# Antibody substitutions against the phenylalanyl-tRNA synthase alpha chain

The target is the phenylalanyl-tRNA synthase alpha chain from Gammaproteobacteria.

Target sequence: MLVLLLEEFLDKSKSEETMQHLKELADKAKSAINSIENNSLVALDEIRVEYFGKKGHFTQLMQELRNIAAEERPIVGAKINEVKQLVLEFLNTKKAEWEQAELNAKLEKERIDVTLPGKKIEKADYTQLP

Starting antibody Fv, numbered sequentially along each chain: VH: EVQLQESGPSLVKPSQTLSLTCSVTGDSITSDILSWIRKFPGNKLEYMGYIFDDGDAEYHPSLKSRISITRDTSKNQHYLQLSSVTTEDTATYYCANLDLEYWGEGTLVTVSA VL: DIVLTQSPATLSVTPGDSVSLSCRASQSVSKNLHWYQQKSHESPRLLIKYASMLESGIPSRFSGSGSGTDFTLSINSVETEDFGMYFCQQSYQMRFTFGGGTKLEIK

Predicted complex (target, then binder):
Amino acid sequence: MLVLLLEEFLDKSKSEETMQHLKELADKAKSAINSIENNSLVALDEIRVEYFGKKGHFTQLMQELRNIAAEERPIVGAKINEVKQLVLEFLNTKKAEWEQAELNAKLEKERIDVTLPGKKIEKADYTQLP
Amino acid sequence: EVQLQESGPSLVKPSQTLSLTCSVTGDSITSDILSWIRKFPGNKLEYMGYIFDDGDAEYHPSLKSRISITRDTSKNQHYLQLSSVTTEDTATYYCANLDLEYWGEGTLVTVSA
Amino acid sequence: DIVLTQSPATLSVTPGDSVSLSCRASQSVSKNLHWYQQKSHESPRLLIKYASMLESGIPSRFSGSGSGTDFTLSINSVETEDFGMYFCQQSYQMRFTFGGGTKLEIK
Repeated sequence: MLVLLLEEFLDKSKSEETMQHLKELADKAKSAINSIENNSLVALDEIRVEYFGKKGHFTQLMQELRNIAAEERPIVGAKINEVKQLVLEFLNTKKAEWEQAELNAKLEKERIDVTLPGKKIEKADYTQLP
Repeated sequence: EVQLQESGPSLVKPSQTLSLTCSVTGDSITSDILSWIRKFPGNKLEYMGYIFDDGDAEYHPSLKSRISITRDTSKNQHYLQLSSVTTEDTATYYCANLDLEYWGEGTLVTVSA
Repeated sequence: DIVLTQSPATLSVTPGDSVSLSCRASQSVSKNLHWYQQKSHESPRLLIKYASMLESGIPSRFSGSGSGTDFTLSINSVETEDFGMYFCQQSYQMRFTFGGGTKLEIK
């Protein structure tokens, strides 16, 4: 009885360690993304590879399932997949936001070039009387 | 870049053991959790199990009595063995990473007398 | 095991049509639902992960939606290269399961 209860307690501690590690990785990923300067899409993709790539931190976290009792592995694995989805959604939201801002800046620059003083569409302000 | 390639006999007789190899090549694979999946005639896919980098494996309960997934780290290879096969084990067999993002080309195994 | 039911079993369409494929789970899988394409004599190819996230290199005419038990893969203006089998797969439980597939074929 006591030995069985102690073994169950130890298994729960391993699950809790992996869940804490998962939380720490998610927080670090979000912090790294929020620390990117100049909305760099290159830096953002480097973080994606670091965490979600074939050798990424979340990919390697799955190996910790081997230290968890077989009946708990599906639960912990499911939580890892859920957190991966949430962090990746955050990253992709930033990517879309920064891509849209880059597109808007390019379109605004092209619009300004058409209206330069030497080609002023409002040239009529100087030569027309309406 | 990671590449997965299945190999093994394409014909196996009933009651024998089906044995397949998944070879992993690429610039950065030193440890992966790898999966085995099979696709039956009629397009039904079945997830068979996976293996951790230390050799501990998890299996689908319906296969647990007949299946063995093992690895040889020095050869960067993973192995599937399925014992006591019947014609119902005729399928295309694939290896993939745990999250099923990268798949091998697959190998058709026919179980026939 | 979580059962994924795909419908319809077969879709016959003309290139340029837009289509929707359904996947229904026997219990909630949250957003842990993924879509694969498999053409004849090829391996499955991941199209969409986590219900709606388009994989790199996949054309933007593919999109996915849903959460919980009901999921949809949409193809806007089907191209000839899109014909083949489409499968959904859940990762909500580590004992992954697949849907029975939808065959997209030329009318």

All structures and binding changes here are a computational model's predictions, not experimental observations.

## The heavy loops around target Arg66 and Arg73

Heavy Phe52, in CDR-H2, rests against target Gln63, Leu65 and Arg66. How does the candidate with heavy p.Phe52Tyr compare with the parent, the best design so far?

Result: Predicted affinity is far lower, and the parent stays. The model cannot place this candidate reliably. The added hydroxyl may lack room or a hydrogen-bonding partner here.

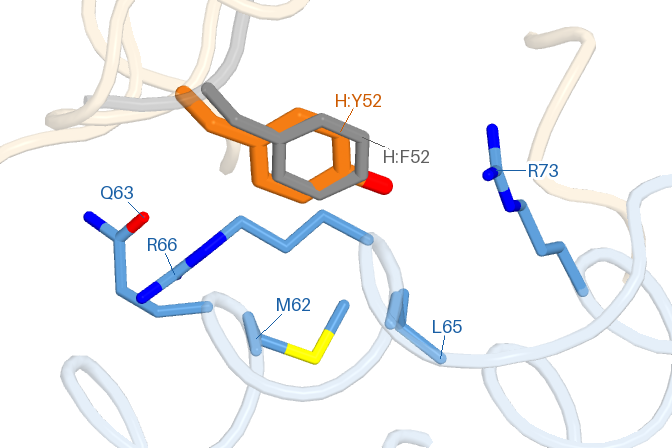
Heavy p.Phe52Tyr near target Gln63, Leu65 and Arg66, with the old side chain gray, the new one orange and target residues blue. The close-ups each come from a single predicted structure, whose polar contacts are dashed; a bond that most other predictions lack is treated as absent in the text.

In CDR-H1, heavy Ser31 grazes target Gln60 and Gln63, while heavy Ile33 lies against target Met62 and Gln63. What happens when heavy p.Ser31Glu and p.Ile33Phe accompany heavy p.Phe52Leu?

Result: The calculation strongly disfavors the trio, which is dropped. No dependable complex emerges. Losing the ring at 52 or adding bulk at 33 could spoil the fit, but their effects cannot be separated.

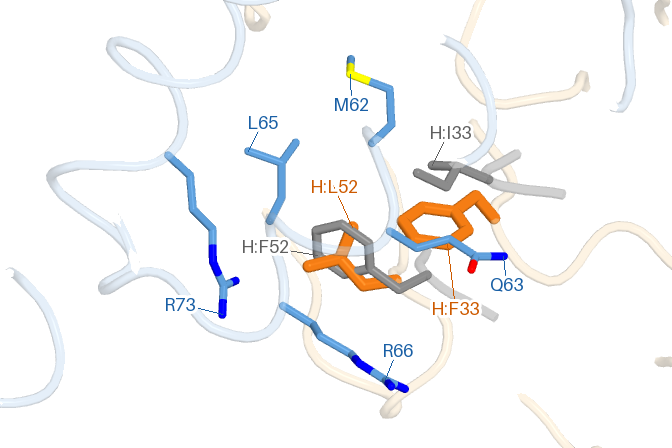
Heavy p.Phe52Leu and p.Ile33Phe beside target Met62, Gln63, Leu65 and Arg66.

Heavy Asp56 forms a salt bridge with target Arg73, heavy Leu98 meets target Met62, and light Tyr92 brushes target Ala78. What do heavy p.Asp56Glu, heavy p.Leu98Met and light p.Tyr92Lys do together?

Result: Predicted affinity is about the same, so the parent remains. Each new residue keeps its predecessor's contact. Preserving the negative charge at heavy 56 and the nonpolar character at heavy 98 probably explains the tolerance.

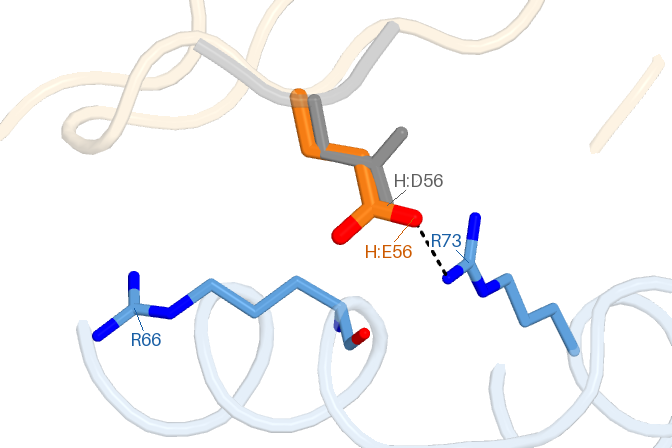
Heavy p.Asp56Glu with target Arg66 and Arg73.

Next to heavy Phe52, heavy Asp53 and Asp54 both pair with target Arg66, and Asp53 also makes a backbone hydrogen bond to target Gln63. How does the loop respond to heavy p.Phe52His, p.Asp53Pro and p.Asp54Leu?

Result: This candidate is expected to be a much weaker binder and is discarded. Its position on the target is uncertain. It removes two of the arginine's acidic partners, makes the ring more polar and constrains the backbone, any of which might hurt.

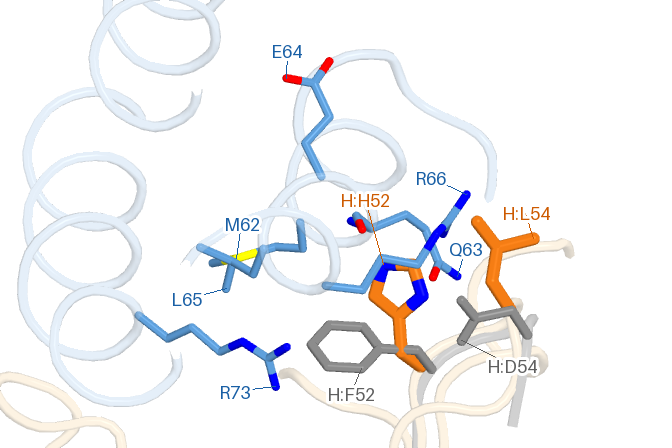
Heavy p.Phe52His and p.Asp54Leu, overlaid on the parent's pose near target Gln63, Leu65 and Arg66.

## Target Gln85 and Arg73, on opposite sides of the site

Light Tyr50, in CDR-L2, leans on target Gln85. What is the effect of another aromatic residue, through light p.Tyr50His?

Result: The predicted effect is strongly negative, and tyrosine stays. The model finds no trustworthy binding arrangement. Histidine's smaller ring may cover this helix less well.

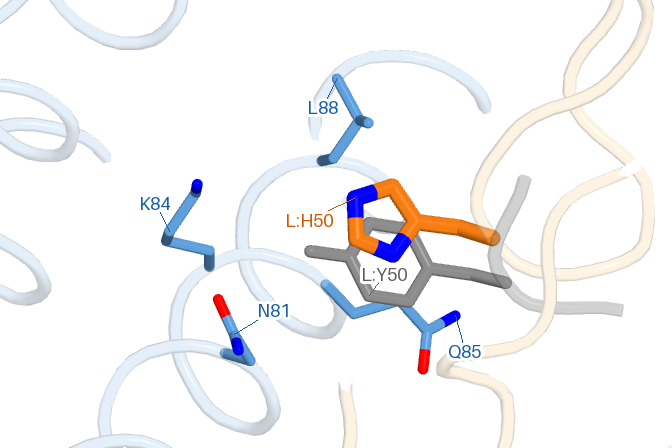
Light p.Tyr50His near target Asn81, Lys84, Gln85 and Leu88.

Heavy Glu58 lies against target Arg73 and forms a salt bridge with it. What does shortening the acid with heavy p.Glu58Asp do?

Result: Predicted affinity increases, and this candidate becomes the parent. Aspartate keeps both interactions, so the contacts do not explain the gain. A shorter side chain may give up less flexibility on binding.

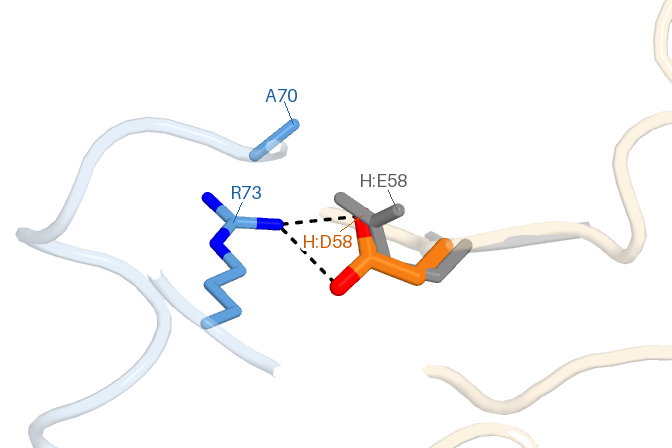
Heavy p.Glu58Asp beside target Ala70 and Arg73.

In this parent, heavy Phe52 also reaches target Arg73. Light Lys31 touches target Gln85 and pairs with target Glu89, while light Asn32 skims target Asn81, Glu82 and Gln85. How do heavy p.Phe52Trp, light p.Lys31Asn and light p.Asn32His fare together?

Result: Predicted affinity is much lower, leaving the parent in place. The complex cannot be modelled with confidence. An oversized tryptophan and the removal of lysine's charge are both plausible causes, though neither is tested alone.

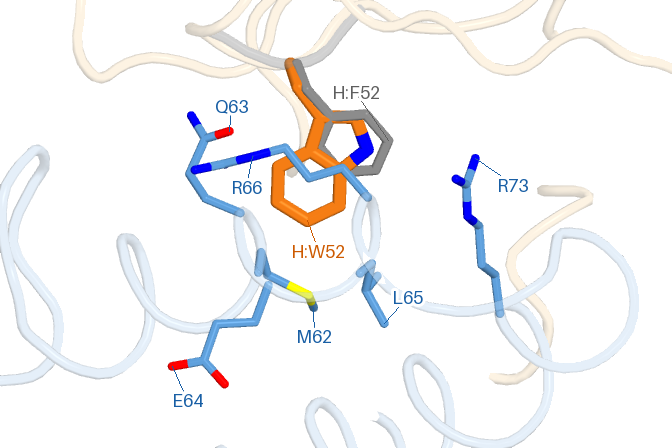
Heavy p.Phe52Trp, overlaid on the parent's pose among target Gln63, Leu65, Arg66 and Arg73.

## CDR-L1, CDR-L3 and their neighbors

Light Met94, in CDR-L3, contacts target Met62, Pro74 and Gly77. What follows from the branched side chain of light p.Met94Leu?

Result: The predicted effect is neutral, and the substitution is not kept. Leucine only grazes target Leu65, Arg73 and Pro74, suggesting that methionine's closer contacts are dispensable.

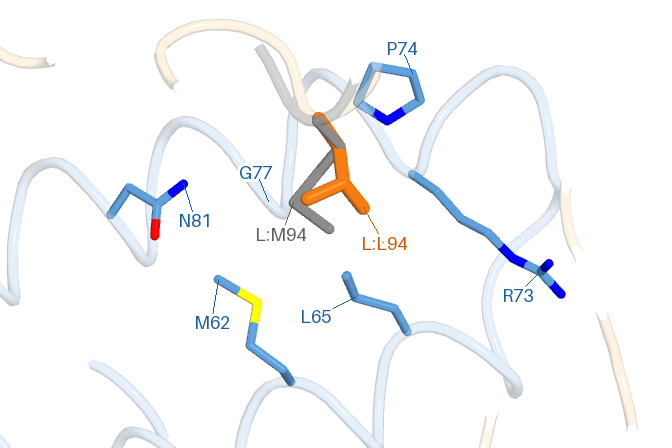
Light p.Met94Leu near target Met62, Leu65, Arg73, Pro74 and Gly77.

Light Asn32 makes only glancing contact with target Asn81, Glu82 and Gln85. How does the nonpolar substitution light p.Asn32Leu suit these polar neighbors?

Result: It is favored by the calculation and enters the parent. Leucine settles against all three residues. Polar side chains have hydrocarbon stems, and leucine probably nestles against those.

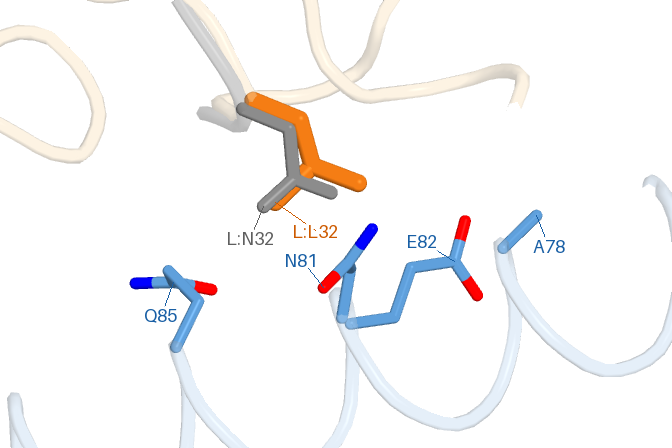
Light p.Asn32Leu facing target Asn81, Glu82 and Gln85.

Light Phe96 has no lasting contact with the target. What does the hydroxyl of light p.Phe96Tyr change?

Result: Predicted affinity is essentially unchanged, so the parent stands. Tyrosine just reaches target Asn81, apparently too lightly to matter.

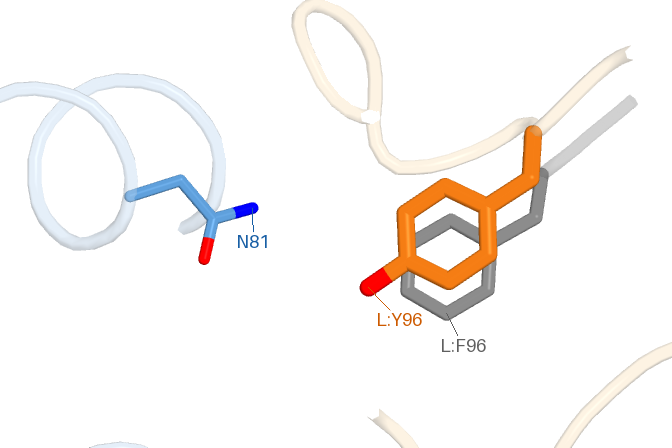
Light p.Phe96Tyr beside target Asn81.

Heavy Ser31 now makes a backbone hydrogen bond to target Gln63. Light Leu32 covers target Asn81, Glu82 and Gln85, and light Tyr50 covers target Gln85 and Leu88. What comes of heavy p.Ser31Asn with light p.Leu32Pro and p.Tyr50Ile?

Result: Predicted affinity decreases sharply, and none is retained. Heavy Asn31 loses the hydrogen bond and only brushes target Gln60. Light Pro32 loses steady contact, and light Ile50 keeps Gln85 but not Leu88. A new contact between light Tyr92 and target Ala78 apparently cannot offset these combined losses.

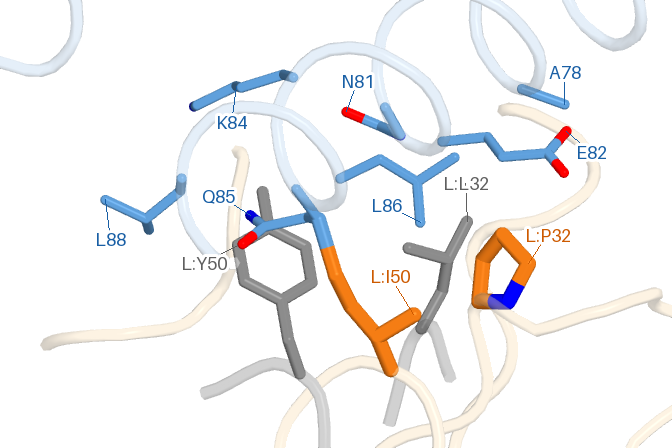
Light p.Tyr50Ile and p.Leu32Pro near target Asn81, Glu82, Gln85 and Leu88.

Heavy Leu98 rests on target Met62, light Met94 now meets target Leu65, Pro74 and Gly77, and light Phe96 remains out of steady contact. What if heavy p.Leu98Asn is combined with light p.Met94Leu and p.Phe96Tyr?

Result: The predicted effect is positive, and all three pass into the parent. Heavy Asn98 only skims Met62, light Leu94 contacts Leu65 and Gly77, and light Tyr96 grazes target Asn81. Heavy Asp32 gains a contact with target Thr59 and a backbone hydrogen bond to target Gln63, while heavy Ile33 loses Gln63.

A resettling of CDR-H1 may explain the gain. Each light substitution is neutral alone in an earlier parent, but heavy p.Leu98Asn is never isolated, so the credit belongs to the combination.

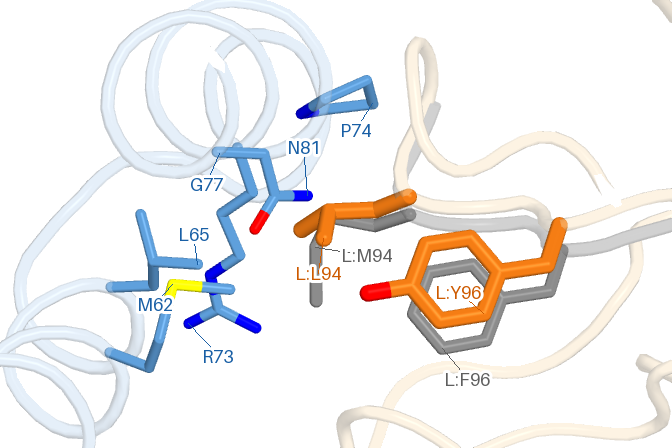
Light p.Met94Leu and p.Phe96Tyr near target Leu65, Pro74, Gly77 and Asn81.

## Target Lys54 and the patch around Asn81

Light Leu32 still sits against target Asn81, Glu82 and Gln85. In this new setting, what does the reversion light p.Leu32Asn do?

Result: The candidate is expected to be a weaker binder, so leucine stays. Asparagine keeps only Asn81, and predicted affinity falls even though heavy Asp27 gains a salt bridge to target Lys54. This supports the idea that leucine helps by covering the whole patch.

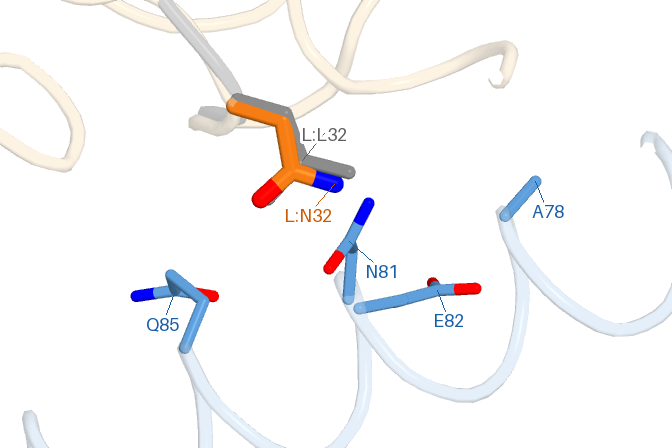
Light p.Leu32Asn with target Asn81, Glu82 and Gln85.

Heavy Tyr102, in CDR-H3, lies along target Lys54 and hydrogen-bonds to it. What is the effect of heavy p.Tyr102Gln?

Result: Predicted affinity holds level, and the parent is kept. Glutamine makes only faint contact with Lys54, but heavy Ser31 gains a hydrogen bond to that lysine's backbone, which may compensate.

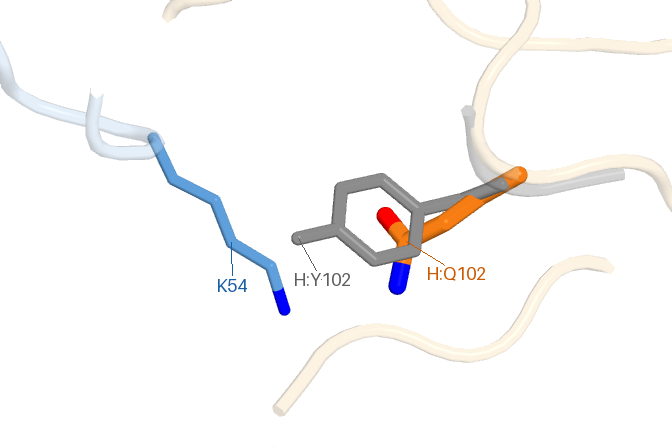
Heavy p.Tyr102Gln next to target Lys54.

How does an aromatic ring, introduced by light p.Leu32Tyr, compare with leucine against target Asn81, Glu82 and Gln85?

Result: The calculation heavily disfavors it, and the parent remains. No reliable placement is found. Tyrosine is probably too bulky for a space that leucine fills and asparagine covers only partly.

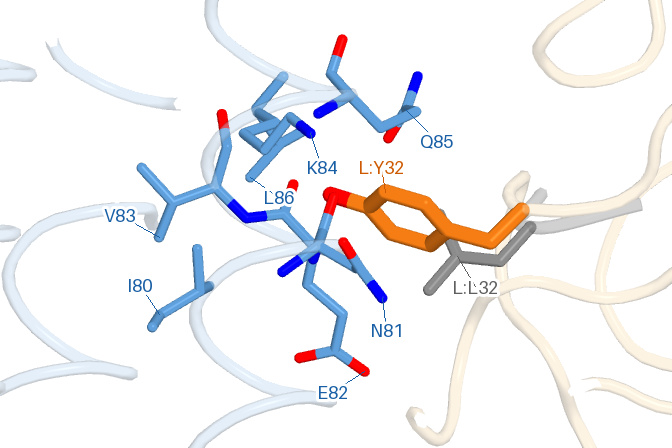
Light p.Leu32Tyr, overlaid on the parent's pose near target Asn81, Glu82 and Gln85.

## What the target wants

The best design carries heavy p.Glu58Asp and p.Leu98Asn with light p.Asn32Leu, p.Met94Leu and p.Phe96Tyr. Its interface is confidently modelled, and its predicted affinity is far higher than the starting antibody's.

Its sequence: VH: EVQLQESGPSLVKPSQTLSLTCSVTGDSITSDILSWIRKFPGNKLEYMGYIFDDGDADYHPSLKSRISITRDTSKNQHYLQLSSVTTEDTATYYCANNDLEYWGEGTLVTVSA VL: DIVLTQSPATLSVTPGDSVSLSCRASQSVSKLLHWYQQKSHESPRLLIKYASMLESGIPSRFSGSGSGTDFTLSINSVETEDFGMYFCQQSYQLRYTFGGGTKLEIK

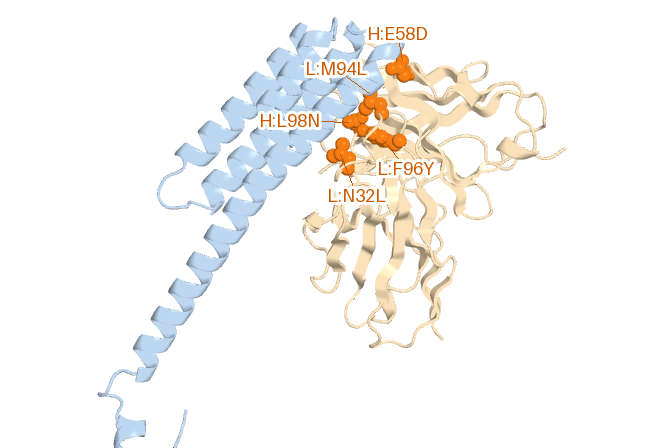
The final complex, with the target pale blue, the binder pale orange and side chains that differ from the start as orange spheres.

The predictions favor an acidic CDR-H2, with aspartates at heavy 53 and 54 facing target Arg66 and at heavy 56 and 58 facing target Arg73. They also favor phenylalanine at heavy 52. Every candidate replacing it is strongly disfavored, although only tyrosine is tested alone.

On the light chain, the predictions favor a medium-sized nonpolar leucine at 32 and tyrosine at 50, together covering the target helix from Asn81 to Leu88. Salt bridges from light Lys31 to target Glu89 and from heavy Asp99 to target Lys84 flank them in the model, though neither is tested separately. Light 94, light 96 and heavy 102 tolerate the alternatives tried.

The calculation argues against tyrosine at heavy 52, histidine at light 50, asparagine or tyrosine at light 32, and combinations that strip away the acids facing target Arg66.